Q: The target is an EthD domain-containing protein from Rhodococcus: MVKVVALINARADISKKEFSDHWRNVHHDLVWELPGLLRYVQNHALEHTRDWPFDGMAELWFESNKAVSLAFSSPESEPMRADEKNFIGSMNWFLVEEVERRRPNPPFPATRGPR

The starting nanobody, numbered sequentially along its chain, is: QVQLVESGGALVQPGGSLRLSCAASGFTELIASMRWYRQAPGKEREWVAAINIKGGRTTYEDSVKGRFTISRDDARNTVYLQMNSLKPEDTAVYYCAAAVVTEDLAVLLTRGFIHWGQGTQVTVSS

Backbone model:
């Protein structure tokens, strides 16, 4: 399992709302056309008084590095890449491995002389 | 030298047909798919059709589906675009392209895996 993380910023000539609306309502359908895409999550930067370094982060899951290569080199990626120009001003990608941390099970109460 | 040579572009009347061909040579990398793109005056180049070398799957942009057919010969280094029921909006320079196999993320991001032909003009008018 391999995840592509894309860090994106809006075009300078559109609003953050226009960026978010296009991503939510138009671009996502094109991303699903990528062959081998298993899961897709959009992370939209929240409105805040602090300046965020990115306007959004996309997460795309694939079975392997080869699956990523096949997806992004495929003809099915062409409509998605063309649409990026409509709302994305800059994008940087990297591949990640997820390491999930879970809360440890709480200890059970100690018992004496059980069975 | 890597070369893609298109031929077959012409002036045709609306409703007419045309067959484009593209010969690929000089590739040392494996070709994953052969594709056709087009660029109309004042517009960006757009994808039209593709054929995957593995399995021979064909895909089409919606506006040409049912009218255009991409195919390849037994040598697998020549592809064709059969264009039927041509319309004035099909007027464009048509480009052959070859997408090579790569796992290099930088090449994928810059689209350096796509090699382009010089283009052939198709004009649909009366």

All structures and outcomes here are computed predictions, with nothing measured in a lab.

What does F113S do to the binder?

A: Phe113, in CDR3, rests against the target's Ser73. With serine there, the modelled interface deteriorates sharply, and the binder can no longer be placed reliably. A small polar side chain probably cannot cover the surface that the ring does.

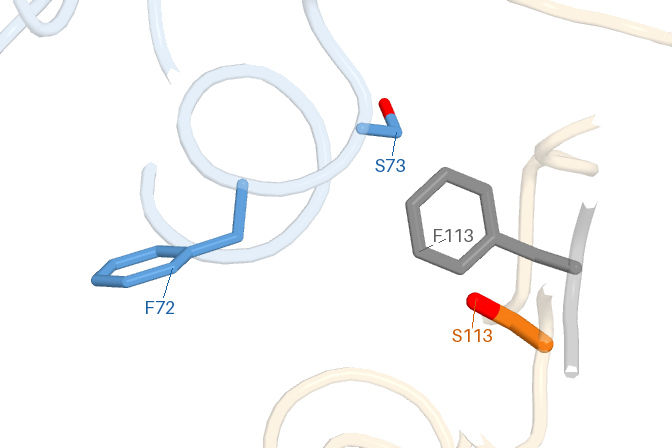
F113S beside target Phe72 and Ser73, with the old side chain gray, the new one orange and target residues blue. Here and below, any dashes link polar atoms that lie close in one sampled model; only those that persist from model to model count as bonds in the text.

Q: What about T102Y?

A: Thr102 of CDR3 only grazes the target's Ser69. The change is computed to be strongly unfavorable. No dependable pose emerges, and so light an original contact does not explain so large an effect.

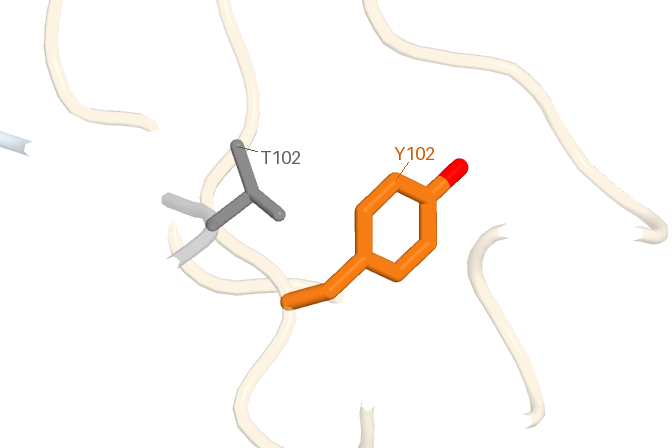
T102Y, with no target residue near enough to draw.

Q: How do S33T and L108F fare together?

A: Ser33 in CDR1 brushes target Pro75, while Leu108 in CDR3 lies against target Ser69 and Ser73. The modelled interface deteriorates greatly, leaving the binder's position uncertain. Both changes add bulk, so crowding is plausible, but neither can be singled out.

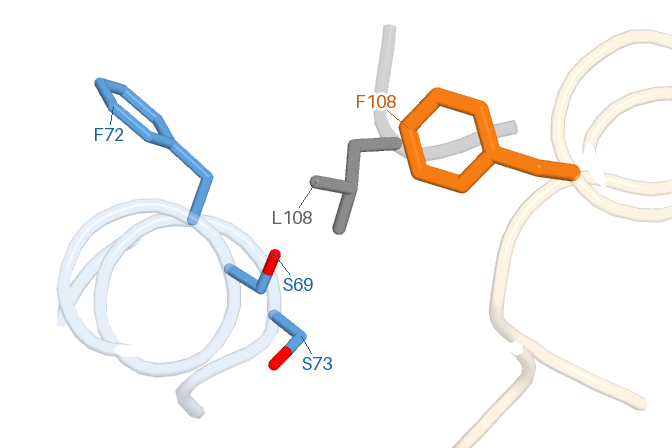
L108F with target Ser69, Phe72 and Ser73.

Q: And T102Q?

A: This replaces the threonine at the edge of target Ser69 with a longer polar side chain. It is computed to be unfavorable, though less so than tyrosine. The new contacts are unclear, but polarity alone seems insufficient to stand in for threonine.

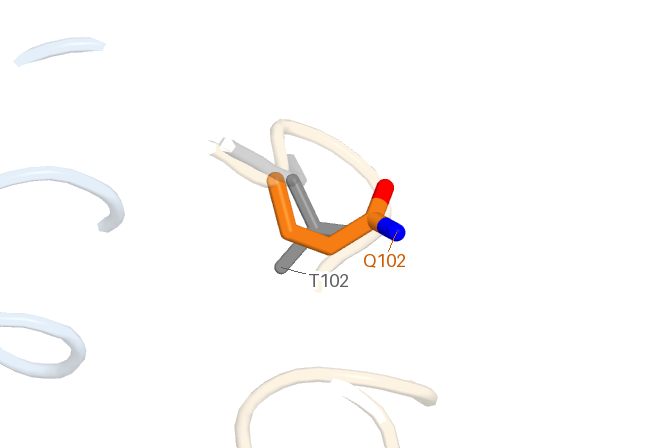
T102Q, with no target residue within drawing range.

Q: What happens with L108N?

A: The leucine that meets target Ser69 and Ser73 becomes an amide of similar size. The result is computed to be highly unfavorable, with no trustworthy pose. Although those target residues are polar, this face of their helix appears to prefer a nonpolar partner.

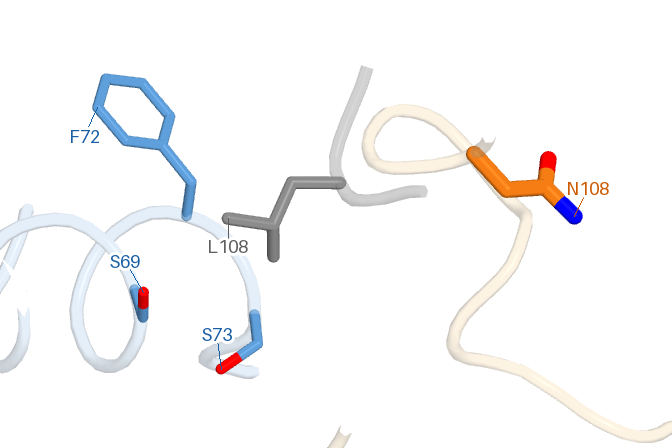
L108N alongside target Ser69, Phe72 and Ser73.

Q: What if L105I is combined with R111K?

A: Both are in CDR3. Leu105 lightly touches target Trp93 and Leu95. The binder's Arg111 forms a salt bridge with target Glu78 and lies against target Arg81, despite their like charges. The modelled interface deteriorates, and the pose becomes uncertain. These changes preserve hydrophobicity and charge, which suggests that side-chain shape matters at one position or both.

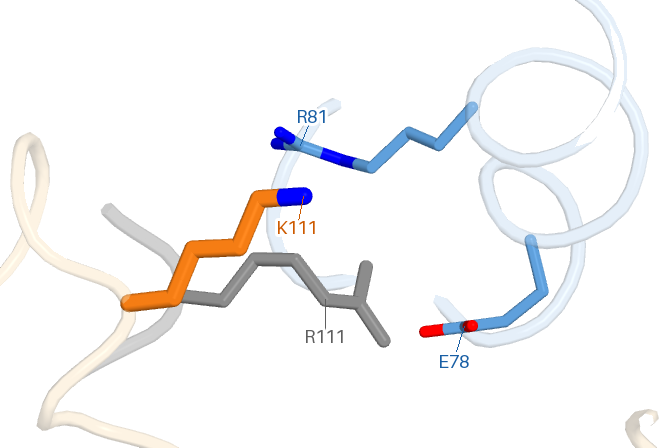
R111K with target Glu78 and Arg81.

Q: How does T102I compare with the running best?

A: Isoleucine keeps the branching of the threonine that skims target Ser69, but lacks its hydroxyl. The modelled interface deteriorates severely, without a clear placement for the binder. Tyrosine, glutamine and isoleucine are all larger than threonine, so the loop may need a compact residue here.

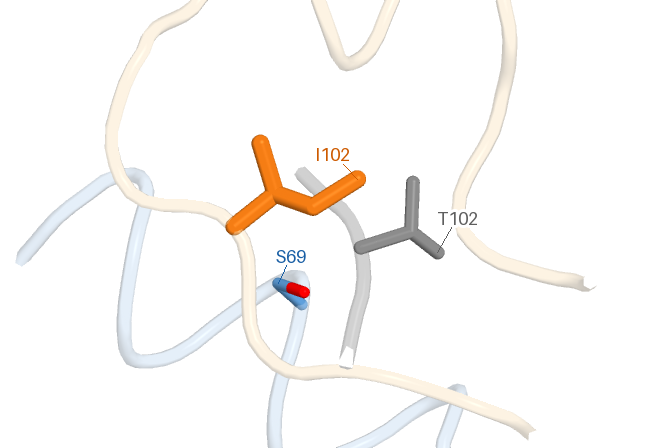
T102I next to target Ser69.

Q: What about T59R with T102H?

A: Thr59 in CDR2 makes glancing contact with target Pro75 and Glu76, as the binder's Thr102 does with target Ser69. This variant is computed to be very unfavorable and gives no reliable contacts. That fits a size limit at position 102, though this pair alone cannot separate the effects.

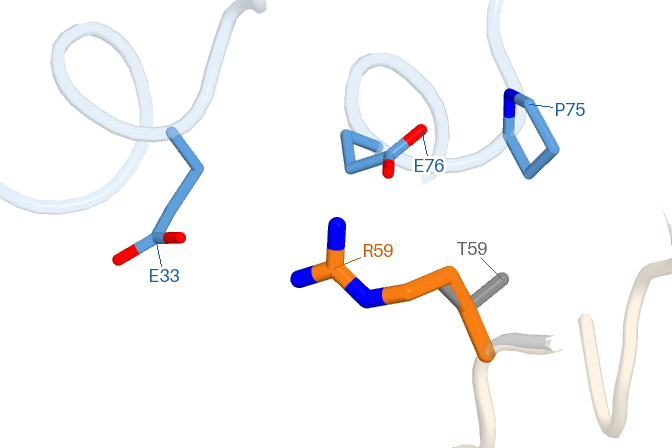
T59R with target Glu33, Pro75 and Glu76.

Q: What comes of pairing R57K with L108R?

A: Arg57 in CDR2 makes a salt bridge with target Glu76, and the binder's Leu108 covers target Ser69 and Ser73. The modelled interface deteriorates steeply, and the new contacts cannot be made out. A long, charged side chain may be hard to fit where leucine sits, and lysine may reach the glutamate less well than arginine does. Either or both could be responsible.

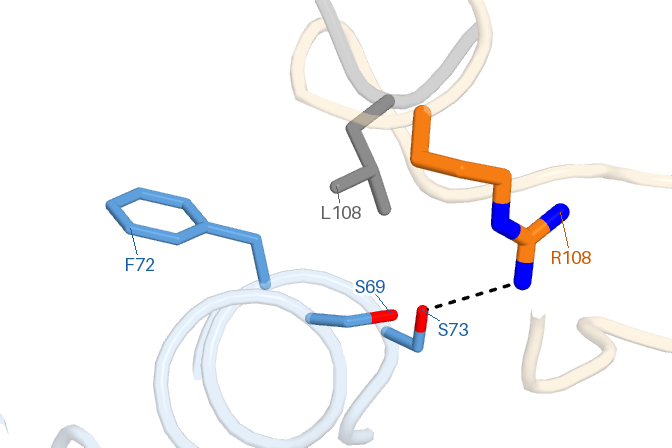
L108R near target Ser69, Phe72 and Ser73.

Q: How about R35G together with E103L?

A: Arg35 in CDR1 hydrogen-bonds to the backbone of target Ser73, leans on target Pro75 and forms a salt bridge with target Glu78. Glu103 in CDR3 sits against target Ser69. The pair is computed to be strongly unfavorable, with no settled pose. Glycine has no side chain to take over the arginine's work, which is a plausible cause, although the leucine's share is unknown.

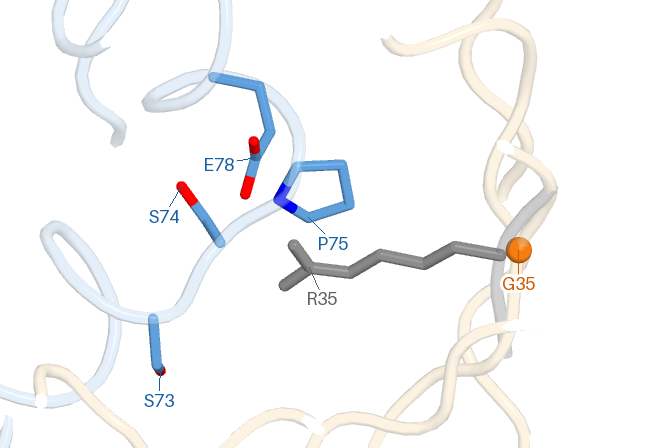
R35G with target Ser73, Ser74, Pro75 and Glu78.

Q: And T59R by itself?

A: Only the threonine bordering target Pro75 and Glu76 changes. The modelled interface deteriorates, though less than when T102H accompanies it, suggesting that the histidine adds its own cost. Arginine could in principle pair with that glutamate, but there is no credible pose to support such a bridge.

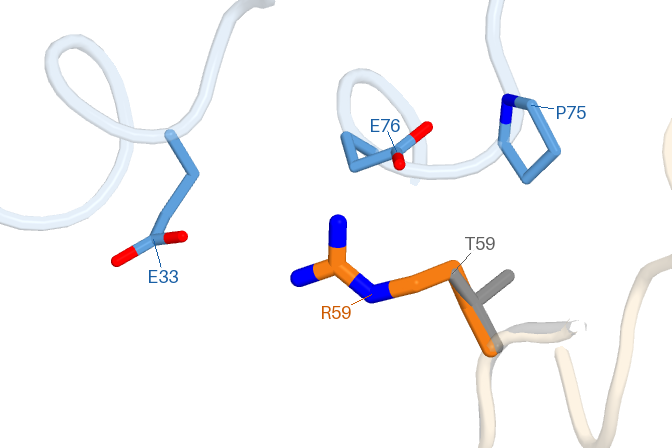
T59R on its own, beside target Glu33, Pro75 and Glu76.

Q: What does S33F do?

A: It puts a large ring in place of the CDR1 serine that just reaches target Pro75. This is computed to be highly unfavorable, so the starting design is still the running best. The binder's placement is uncertain, perhaps because the ring has no room between the two proteins.

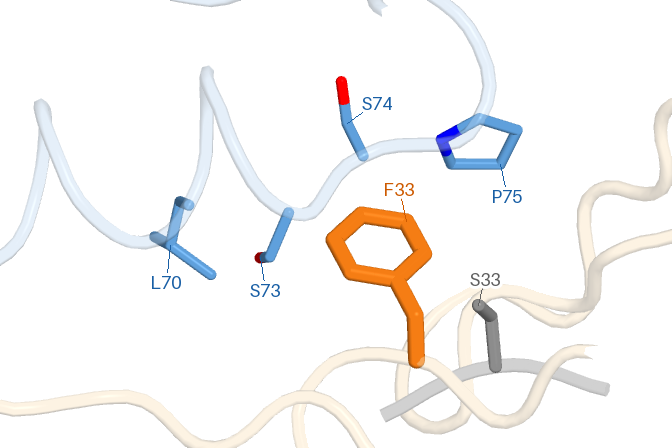
S33F with target Leu70, Ser73, Ser74 and Pro75.

Q: What happens with T59Y?

A: Tyrosine replaces the CDR2 threonine that grazes target Pro75 and Glu76. The modelled interface improves, and this variant becomes the running best. Tyr59 lies against target Pro75, Glu76 and Pro79, and hydrogen-bonds to that glutamate. Aromatic rings often sit well on prolines, so a flat ring tipped with a hydroxyl probably suits this patch better than a short threonine or a flexible arginine.

The binder also shifts. Its Ala32 now meets target Ser73, its Ser33 hydrogen-bonds to that serine's backbone, and its Arg35 bonds to the backbone of target Phe72. Two salt bridges disappear, from binder Glu44 to target Lys85 and from binder Arg57 to target Glu76, but the closer fit seems to outweigh them.

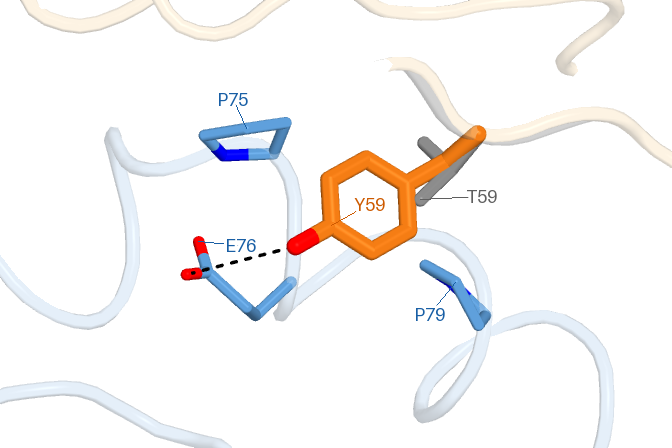
T59Y with target Pro75, Glu76 and Pro79.

Q: With Tyr59 carried forward, what does E29F do?

A: Glu29 in CDR1 has no consistent contact with the target. The change is computed to be unfavorable and is not kept. Phenylalanine finds no steady partner either. The binder's Leu105 gains a contact with target Ser69, but the contacts just acquired by its Ala32, Ser33 and Arg35 are lost. The effect may be indirect, through the shape of CDR1.

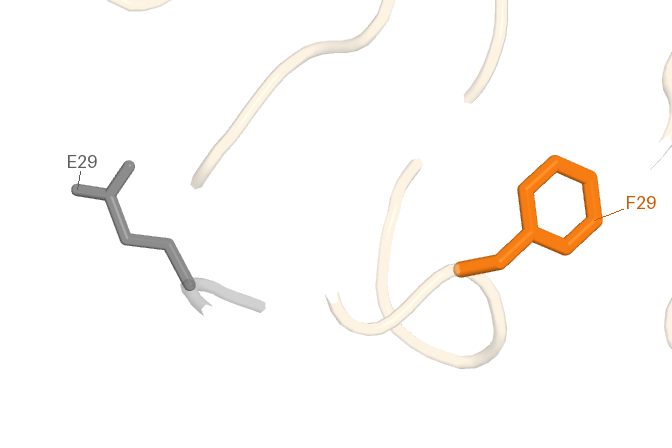
E29F, with no target residue close enough to show.

Q: And L108G?

A: In the running best, the binder's Leu108 rests on target Val68 and Ser69. Without its side chain, the modelled interface deteriorates greatly. Glycine only skims target Trp93, and the binder's Phe113 loses its contact with target Phe72. The leucine probably both fills space against the helix and supports that ring.

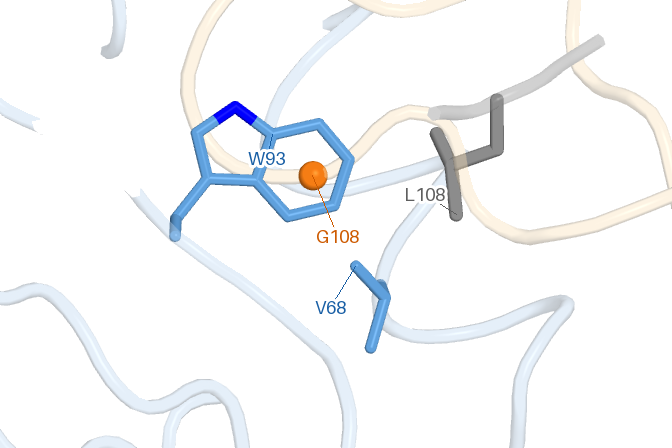
L108G with target Val68 and Trp93.

Q: What about R35Y with L109D?

A: The binder's Arg35 now hydrogen-bonds to the backbone of target Phe72, Ser73 and Ser74, and lies along target Glu78 in a salt bridge. Leu109 in CDR3 sits on target Trp93. Changing both is computed to be very unfavorable, and no reliable pose remains. Tyrosine lacks arginine's charge and several hydrogen-bond donors, while aspartate is a poor substitute for a nonpolar contact. Either loss could account for the result.

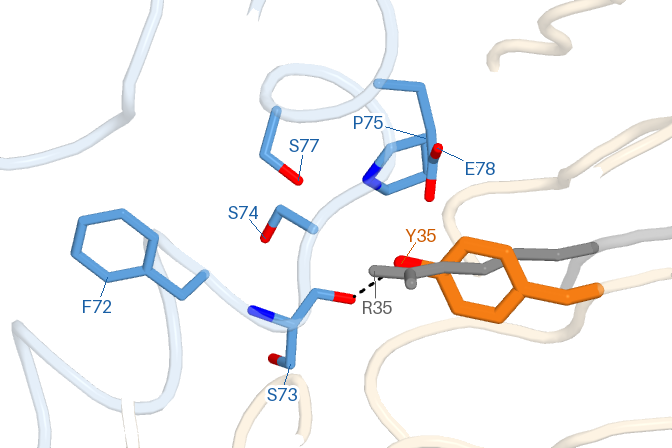
R35Y among target Phe72, Ser73, Ser74, Pro75, Ser77 and Glu78.

Q: How does V100L fare?

A: Val100 in CDR3 uses its backbone to hydrogen-bond to target Ser73. Leucine there is computed to be favorable, and it joins Tyr59 in the running best. Leu100 itself hardly touches that serine, so its own contacts do not explain the gain.

The binder settles differently, with its Arg57 forming a salt bridge to target Glu33 and its Val101 meeting target Ser74. Against that, its Asp62 comes near the like-charged target Asp83, and the three CDR1 contacts that arrived with Tyr59 are lost. Any benefit presumably comes from the new pose as a whole.

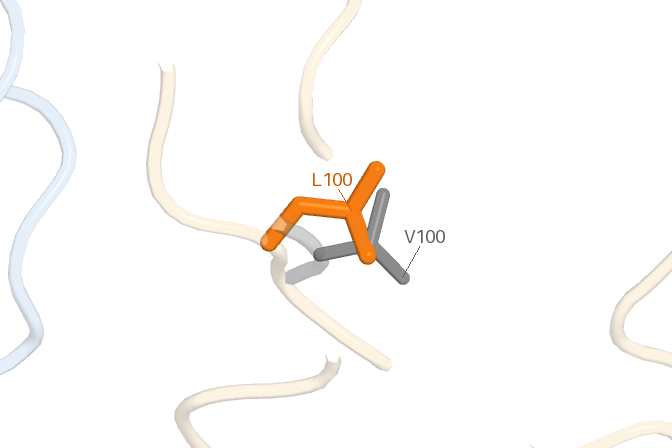
V100L, with no target residue near enough to include.

Q: What if N52S is combined with L100V?

A: Asn52 in CDR2 brushes target Pro75 and Glu76, while L100V restores valine in place of the leucine at the edge of target Ser73. The modelled interface improves, and both changes are kept. Ser52 fits against target Pro75, and Val100 recovers its backbone hydrogen bond to target Ser73. As the binder moves, its Ala32 and Ser33 regain their contacts with that serine, and Ser33 also meets target Ser74. The three interactions that came with Leu100 vanish, including the close approach of the two aspartates.

This variant differs from the earlier T59Y variant only by N52S and ranks above it, so serine is the predicted gain between those two. Its smaller size may let the target's proline settle closer.

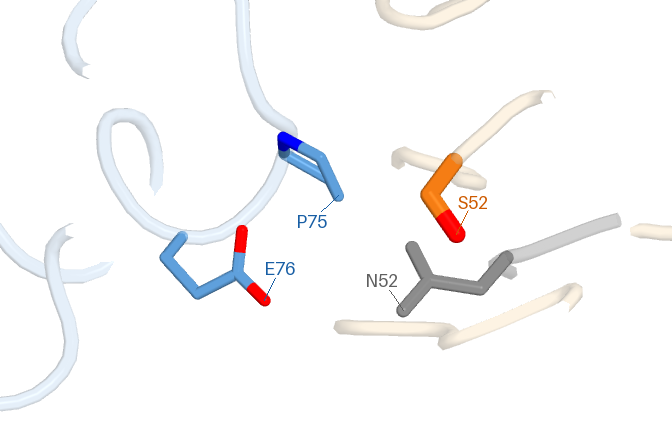
N52S beside target Pro75 and Glu76.

Q: Which design is best overall?

A: It is the starting nanobody with N52S and T59Y: QVQLVESGGALVQPGGSLRLSCAASGFTELIASMRWYRQAPGKEREWVAAISIKGGRTYYEDSVKGRFTISRDDARNTVYLQMNSLKPEDTAVYYCAAAVVTEDLAVLLTRGFIHWGQGTQVTVSS

Its modelled interface is greatly improved over the start and is predicted with confidence.

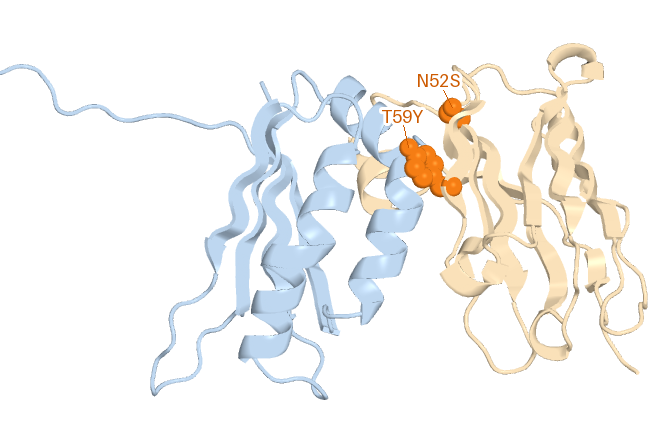
The whole final complex, with the target pale blue, the binder pale orange and the changed side chains, Ser52 and Tyr59, as orange spheres.

Q: What does this target want from a binder?

A: The predictions favor a close fit over the target's two helical stretches on either side of its Ser74. Target Glu78 is the polar center, held by the binder's Arg35 and Arg111 through salt bridges and by its Tyr37 through a hydrogen bond. Arg35 also bonds to the target backbone from Phe72 to Ser74. Around target Pro75 and Pro79, the favored mix is small binder residues, Ser33, Ala50 and Ser52, beside the rings of Trp47 and Tyr59. The binder's Tyr59 and Arg57 also engage target Glu76.

In CDR3, the predictions favor nonpolar cover, with Leu108 on target Ser69, Phe113 on target Phe72 and Ser73, and Leu105 and Leu109 on the target's strand residues Leu95 and Trp93. They argue against residues larger than threonine at binder position 102, a bulky ring at 33, arginine at 59, phenylalanine at 29, and small or polar replacements at 108 and 113. Keeping both arginines at target Glu78 also looks prudent, although that evidence comes from paired changes.